# Antibody substitutions against a GreA/GreB C-terminal domain protein

The target was a transcription elongation factor GreA/GreB C-terminal domain-containing protein from an unclassified Asticcacaulis, and the binder was an antibody Fv.

Target sequence: MHTPAPLLLTPRDHHALEHLVRTGADQDDALARALARKLSQVRIVSPDTMPADIVTLDTRLAFEIDGLHVHERTLVLPQDYVPDGRCISVAALRGLALLGLKAGQSAAVSHGGRIERLRLMDVLYQPEAERHIPQPACGRAANDG

Starting Fv: VH: EVQLQQSGAELVKAGASVKLSCPASGLTSRYYSMHWVKQRPEQGLEWIGRINSQSGSAKFDPKFQGKATITADTSSNTAYLQLSSLTSEDTAVYYCARQDVTDKIYWGQGTTLTVSS VL: DIQMTQSSSSFSVSLGDRVTITCKATEDIENNVAWYQQKPGSAPRLLISGASRLETGVPSRFSGSGSGKDYTLSITSLQTEDVATYYCQQDDIVLRTFGGGTKLEIK

The two are predicted to dock like this:
Amino acid sequence: MHTPAPLLLTPRDHHALEHLVRTGADQDDALARALARKLSQVRIVSPDTMPADIVTLDTRLAFEIDGLHVHERTLVLPQDYVPDGRCISVAALRGLALLGLKAGQSAAVSHGGRIERLRLMDVLYQPEAERHIPQPACGRAANDG
Amino acid sequence: EVQLQQSGAELVKAGASVKLSCPASGLTSRYYSMHWVKQRPEQGLEWIGRINSQSGSAKFDPKFQGKATITADTSSNTAYLQLSSLTSEDTAVYYCARQDVTDKIYWGQGTTLTVSS
Amino acid sequence: DIQMTQSSSSFSVSLGDRVTITCKATEDIENNVAWYQQKPGSAPRLLISGASRLETGVPSRFSGSGSGKDYTLSITSLQTEDVATYYCQQDDIVLRTFGGGTKLEIK
């Protein structure tokens, strides 16, 4: 028997999941169970120390479903969701399952009445990583378009 | 305002290799994906592959596995497409296309490659 | 992988026409469709992304619609500058694919 690795969340992302529990999960038993499971595993880390290869909110990611196609999506809060194909909501079971995964990790999720295995293939853009990577000090400070 | 100034036309012998460049200017972020697209004379567009600037990961259409290599030098804001074992089928215009974190896409002007026997 | 089929390779059109170009995917692509315009000697120009979102600077006579596997690009009141080849592209998966293109020609 082994313990699952902790789910690393920023304070912002942790607050967002708690908000989902209060406002949305009561209407969807599967979402409520998935949220409870995620929150039981949480370890809060600062944005400055968040590993760059972990899925956070607003991360652009590539993931595989059942070893087939590699999809590319931005993980967003429900209020930021736009049905233009580019986004996946954290309030959807697939989106919630992806939150906190590290590149190379997998999660099982129920979707469309069957169990899918999601594998995180790549983190293409993570907002926290942009903060960690030094910006050129000069030349870029006056970047007003 | 972002501009991609692709390298100039190439005439190369069959069997050789070539490396095409796509330097970018007018940028404020080093986070992007660079795509490469092939267009044979009077034919449609073919997606070759892309490289992501944050991860360094490249992905290719199976048709181009072993033919194409995509690299990026983030310090110079330049992406490269290398094509090996050239044949007449590789004669085409090659475009680079930069997709930034806001999903806005910028196209280069294209580089014409001619493969001579 | 996902293939994109444009059923017509060309249309003969007149100025002022309403033109509809169709594109079919082999799988449901959840609105992950872009439409490009290309004129001879020029790079493709993105017109529409997300099946229906018009890019900045694209005239409002262009529109996109569809869902699932079936998508359309519509041009109302065709102008001379709209004479070009139009491509759909799926970007649902990392392995992007283009349709074969549809060329508009003036009668």

Numbering is sequential along each chain. Binder residues carry HC or LC, for heavy or light chain, and unprefixed residues belong to the target.

The site combined strands with neighboring loops and a short helix. Initially, the heavy chain met D122, L124 and Y125 and reached helical E130. The light chain lay along H69 to R73 and against the P83 to R86 loop. All structures and outcomes here were computed predictions, not laboratory measurements.

## HC N52T + HC S55H + LC I93V

The first variant, HC N52T + HC S55H + LC I93V, ranked worse than the starting design. HC T52 lost the hydrogen bond to the L124 backbone, HC H55 traded one with D122 for one with the V123 backbone, and the shorter LC V93 no longer reached H71. LC R96 also lost its salt bridge with E72, so the cost may have been spread across both chains.

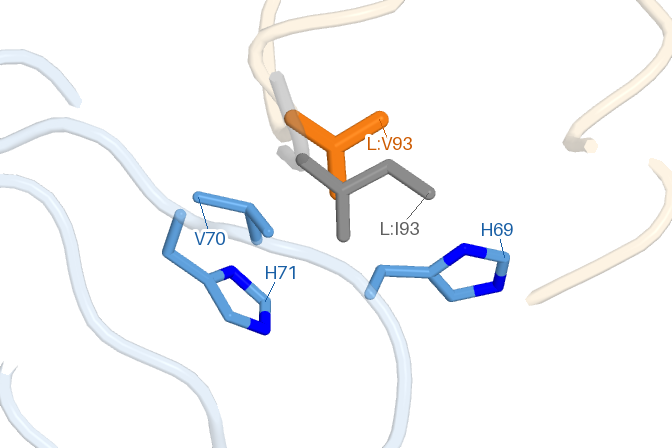
LC I93V is shown beside H69, V70 and H71, with the old side chain gray, the new one orange and target residues blue. These views use one predicted model apiece and draw its polar contacts as dashes; a bond that most other predictions lack is treated as absent in the text.

## LC N32Q

The calculation disfavored LC N32Q. Asparagine had hydrogen-bonded to the G85 backbone, and the longer glutamine reached the backbones of D84 and R86 as well, while LC N31 lost its bond to P83. The added bonds brought no benefit, perhaps because a longer side chain fitted poorly against this loop.

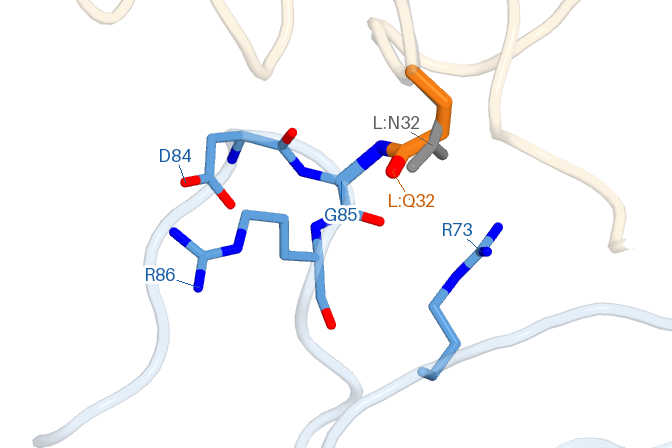
LC N32Q is shown with R73, D84, G85 and R86.

## HC Y31F + LC D92E + LC I93W

HC Y31F + LC D92E + LC I93W left the ranking essentially unchanged. HC F31 still lay against Y125 and E130 and added A129. LC E92 kept the salt bridge with R73 and picked up H71, which LC W93 had let go. Preserving the aromatic ring and the negative charge may explain the tolerance. The starting design remained the running best.

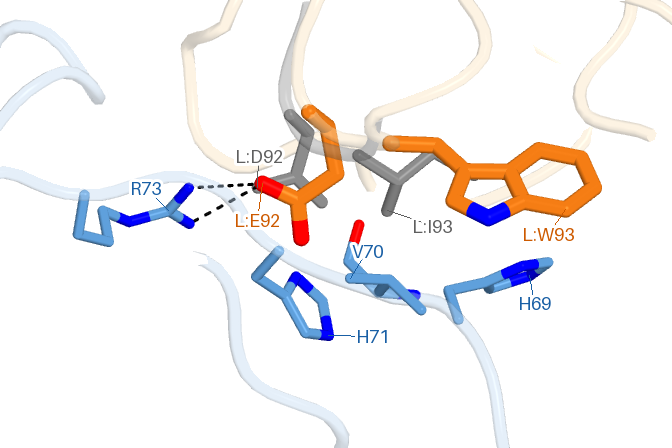
LC D92E and LC I93W are shown with H69, V70, H71 and R73.

## HC S57A + LC N32L

With HC S57A + LC N32L, the modelled interaction became much weaker, and no reliable binding geometry emerged. The substitutions removed side chains that had hydrogen-bonded to D122 and the G85 backbone, respectively. Neither alanine nor leucine can replace such bonds, although the individual costs could not be separated.

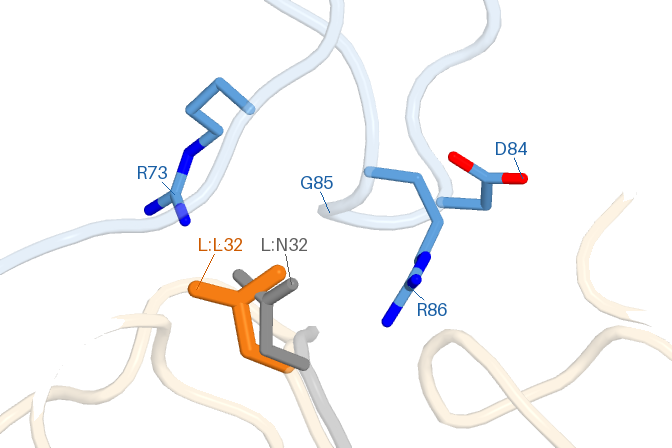
LC N32L, overlaid on the earlier design's pose, is shown with R73, D84, G85 and R86.

## HC D103G + HC K104R

HC D103G + HC K104R ranked better and became the running best. The aspartate's salt bridge with R86 disappeared, and both new residues only grazed that arginine. The binder shifted, forming salt bridges from HC R30 to E130 and from LC E30 to R94, while giving up hydrogen bonds to the L124 and Q126 backbones. The gain probably arose from this repositioning, with glycine perhaps loosening the third heavy-chain loop.

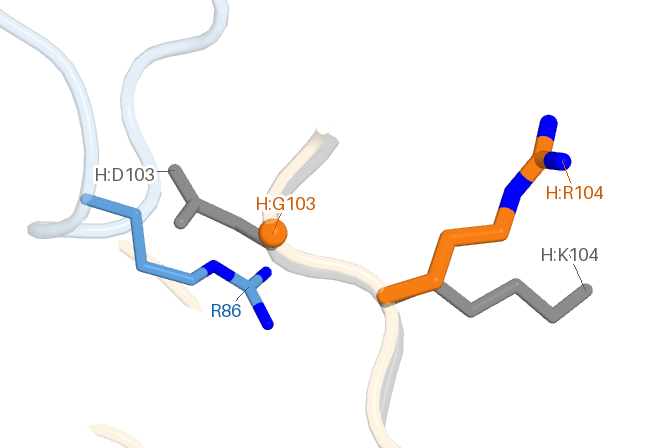
HC D103G and HC K104R are shown near R86, with the old binder overlaid on the new pose.

## LC E27K + LC G50R + LC I93L

LC E27K + LC G50R + LC I93L was strongly disfavored, and its placement on the target was uncertain. LC E27 had hydrogen-bonded to H69, LC I93 had rested against the same histidine, and LC G50 had skirted P83 and D84. Charge reversal beside H69 or added bulk beside the loop could have been responsible.

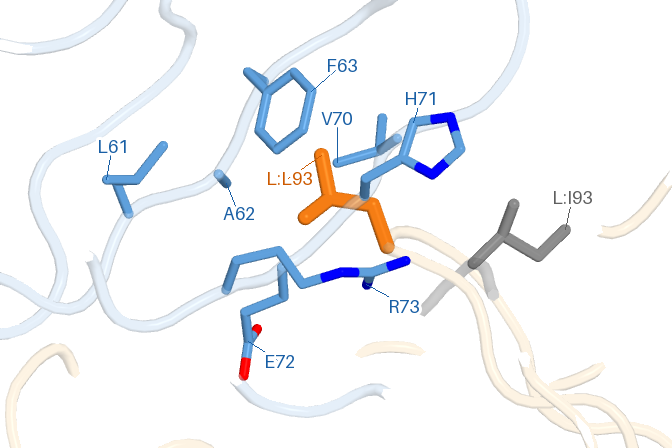
LC I93L, overlaid on the earlier design's pose, is shown with L61 to F63 and V70 to R73.

## HC S55T + LC D92V + LC I93E

The modelled interaction weakened sharply with HC S55T + LC D92V + LC I93E. LC V92 kept its backbone hydrogen bonds to H71 and R73 but could not form the R73 salt bridge, a plausible source of the decline. LC E93 added a hydrogen bond to H69, though it put a charge where a hydrophobic side chain had been. HC position 55 was marginal before and after.

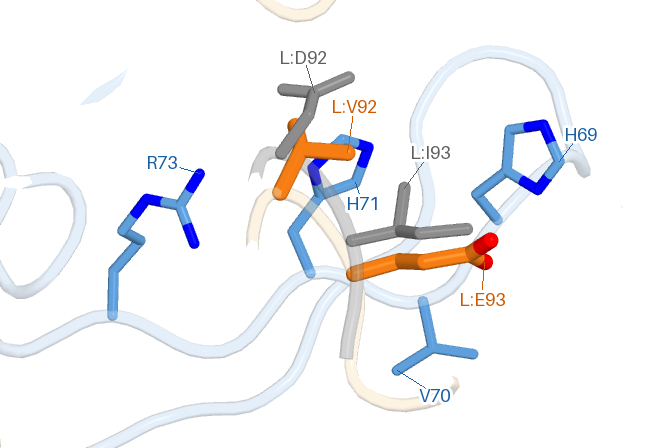
LC D92V and LC I93E are shown with H69, V70, H71 and R73.

## HC G103D + LC E27Q

HC G103D + LC E27Q ranked far worse than the running best. The restored aspartate paired with R60 and R86, but the binder moved and HC R30 lost its salt bridge with E130. LC Q27 also lacked the glutamate's hydrogen bond to H69. The new ion pairs apparently did not compensate for losses at both ends of the site.

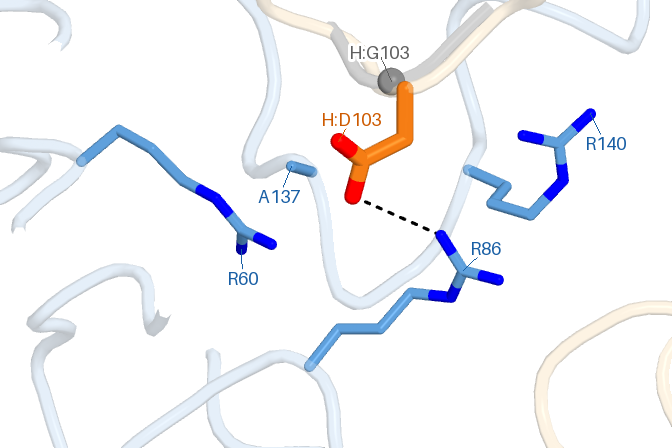
HC G103D is shown with R60, R86, A137 and R140, with the old binder overlaid on the new pose.

## HC S33Y + LC I93M

The calculation heavily disfavored HC S33Y + LC I93M and found no dependable pose. HC S33 had only brushed E72, so a tyrosine ring may have lacked room there. Methionine also replaced the branched side chain against H69, and this variant alone could not distinguish the two effects.

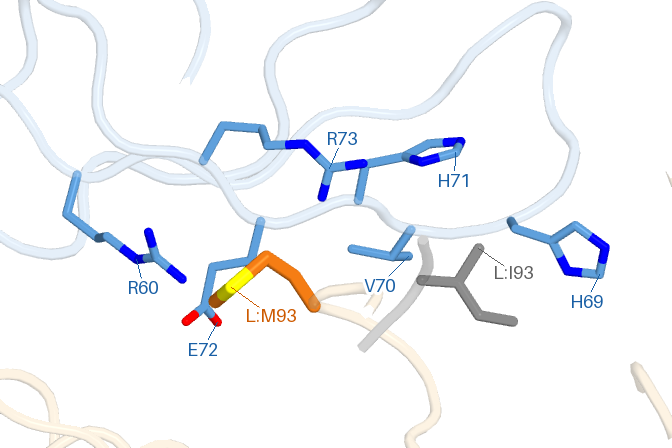
LC I93M, overlaid on the earlier design's pose, is shown with R60 and H69 to R73.

## HC S55G + LC S49T + LC G50L

HC S55G + LC S49T + LC G50L weakened the modelled interaction. LC L50 settled against P83 and D84, but LC T49 lost the serine's contact with D84, and HC G55 gave up a slight contact with L124. Leucine may have been a poor neighbor for the charged D84, though the contacts offered no clear explanation.

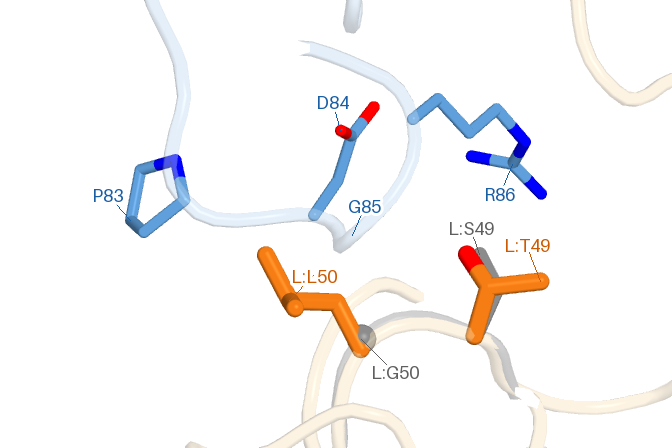
LC G50L and LC S49T are shown with P83 to R86, with the old binder overlaid on the new pose.

## HC Y31Q

HC Y31Q strengthened the modelled interaction and was carried forward. Tyrosine had lain against R60 and Y125. Glutamine kept the Y125 contact and hydrogen-bonded to E130 and the Q126 backbone. As the pose adjusted, HC S29 and the HC R30 backbone also bonded to E130, although the salt bridges to E130 and R94 were lost. A flexible amide seemed to suit this polar pocket better than a ring.

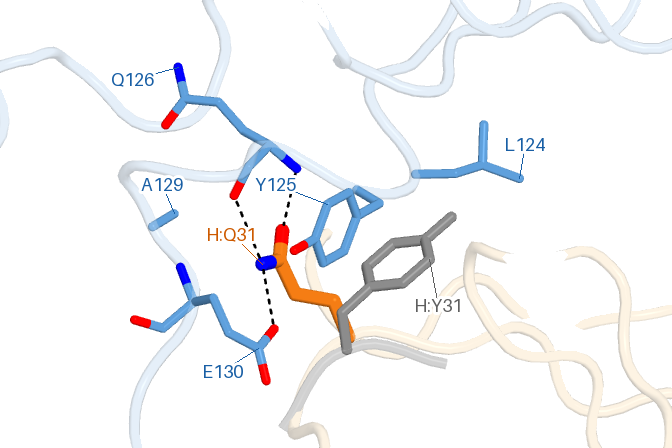
HC Y31Q is shown with L124, Y125, Q126, A129 and E130, with the old binder overlaid on the new pose.

## HC Q54R + HC V101H + LC N32G

The calculation favored HC Q54R + HC V101H + LC N32G, which became the running best. Where glutamine had merely grazed A52, HC R54 lay against A52, D53 and V123, bonded to the V123 backbone and took over the D122 salt bridge from HC R50. Its length and charge suited this acidic patch. HC H101 kept the valine's contacts with Y125 and R86. LC G32 gave up its bond to G85, but LC E30 formed a backbone bond there, perhaps because glycine let the loops approach. No substitution could be credited alone.

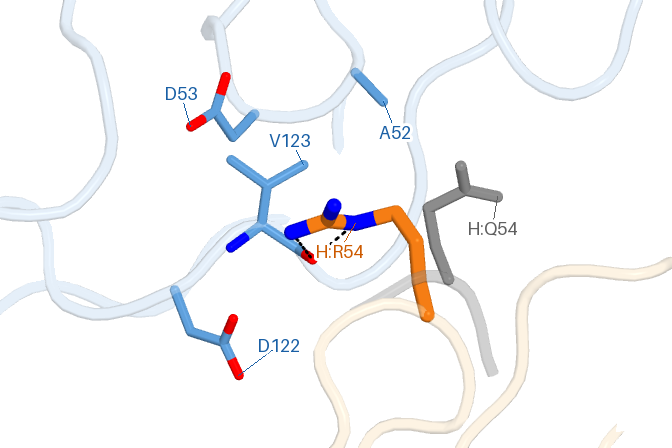
HC Q54R is shown with A52, D53, D122 and V123.

## LC I93M

On its own, LC I93M made no appreciable difference to the ranking and was not retained. Methionine kept the contacts with H69 and H71 but lost V70. This tolerance suggested that HC S33Y had caused the earlier pair's decline, although the background had since changed.

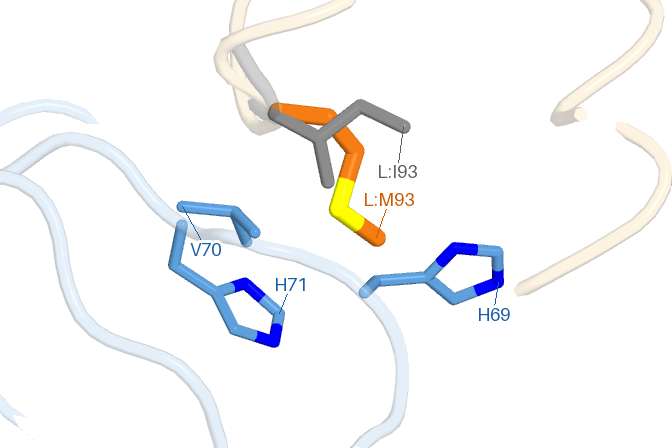
LC I93M is shown with H69, V70 and H71.

## HC Y32F + HC R50K

HC Y32F + HC R50K ranked about level with the running best, which stayed in place. HC K50 formed a salt bridge with E72, which the arginine had only skimmed, and HC F32 lost a faint contact with L124. LC R96 already paired with E72, so a second cation may have added little.

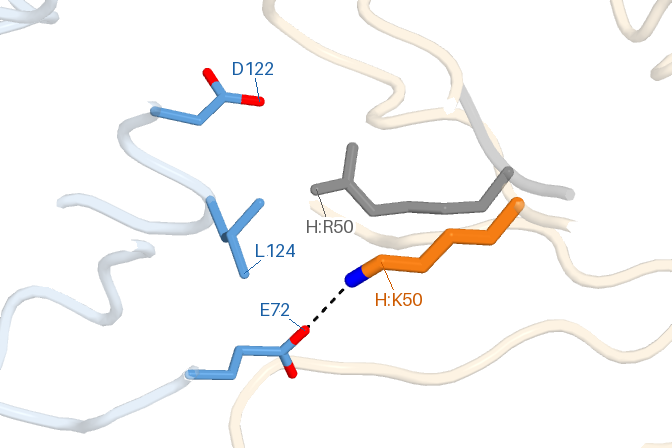
HC R50K is shown with E72, D122 and L124.

## HC Q31Y + LC R53K + LC D92E

HC Q31Y + LC R53K + LC D92E ranked worse. Tyrosine lay against A129 and E130 but lost the glutamine's side-chain hydrogen bonds, consistent with the earlier preference at this position. LC K53 lost the D84 salt bridge, whereas LC E92 kept the one with R73. HC N52 also released D122 and V123, so several losses probably contributed.

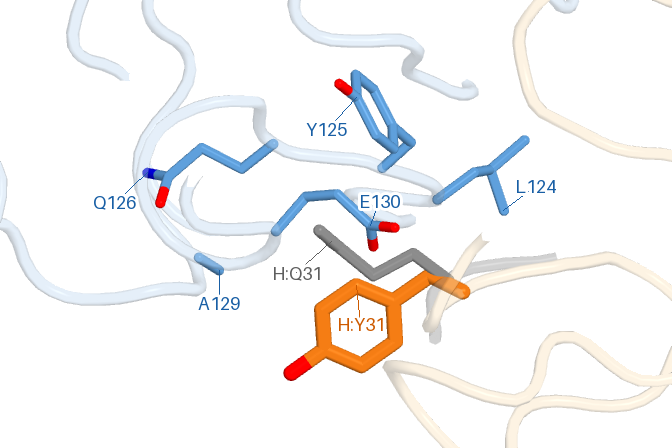
HC Q31Y is shown with L124, Y125, Q126, A129 and E130.

## The resulting design

The best design carried HC Y31Q + HC Q54R + HC V101H + HC D103G + HC K104R + LC N32G. It ranked far better than the start, with a confidently predicted interface.

Final Fv: VH: EVQLQQSGAELVKAGASVKLSCPASGLTSRQYSMHWVKQRPEQGLEWIGRINSRSGSAKFDPKFQGKATITADTSSNTAYLQLSSLTSEDTAVYYCARQDHTGRIYWGQGTTLTVSS VL: DIQMTQSSSSFSVSLGDRVTITCKATEDIENGVAWYQQKPGSAPRLLISGASRLETGVPSRFSGSGSGKDYTLSITSLQTEDVATYYCQQDDIVLRTFGGGTKLEIK

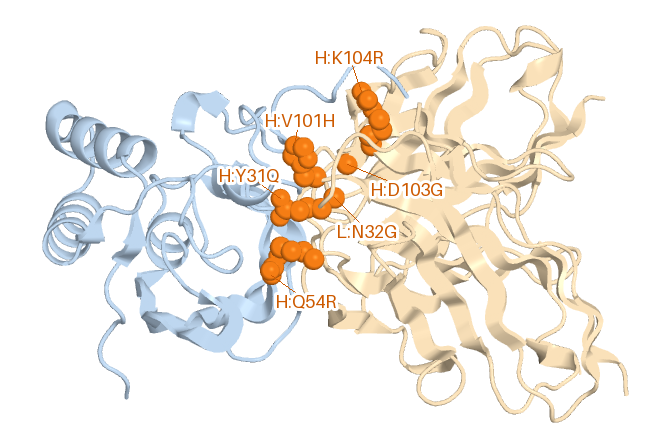
The whole final complex is shown with the target pale blue, the binder pale orange and side chains that differ from the start as orange spheres.

## What the predictions favored

On the heavy chain, the predictions favored polar partners for the stretch from D122 to E130. The clearest case was glutamine at HC 31, bonding to Q126 and E130. HC N52, HC S55 and a long, positive HC R54 surrounded D122, while HC H101 rested on Y125. Glycine at HC 103, introduced with HC R104, accompanied better rankings than aspartate.

On the light chain, the favored arrangement placed acids at LC 30 and LC 92 for R73, glutamate at LC 27 for H69, and arginines at LC 53 and LC 96 for D84 and E72. LC V94 paired with the V70 backbone, and LC 93 tolerated large hydrophobic side chains against H69.

The predictions argued against lengthening LC 32 and, less certainly because substitutions came in groups, against bulk at LC 50 or HC 33 and against removing the acids at LC 27 and LC 92. Extra hydrogen bonds or salt bridges did not reliably help, and seemed useful only when the rest of the interface could accommodate them.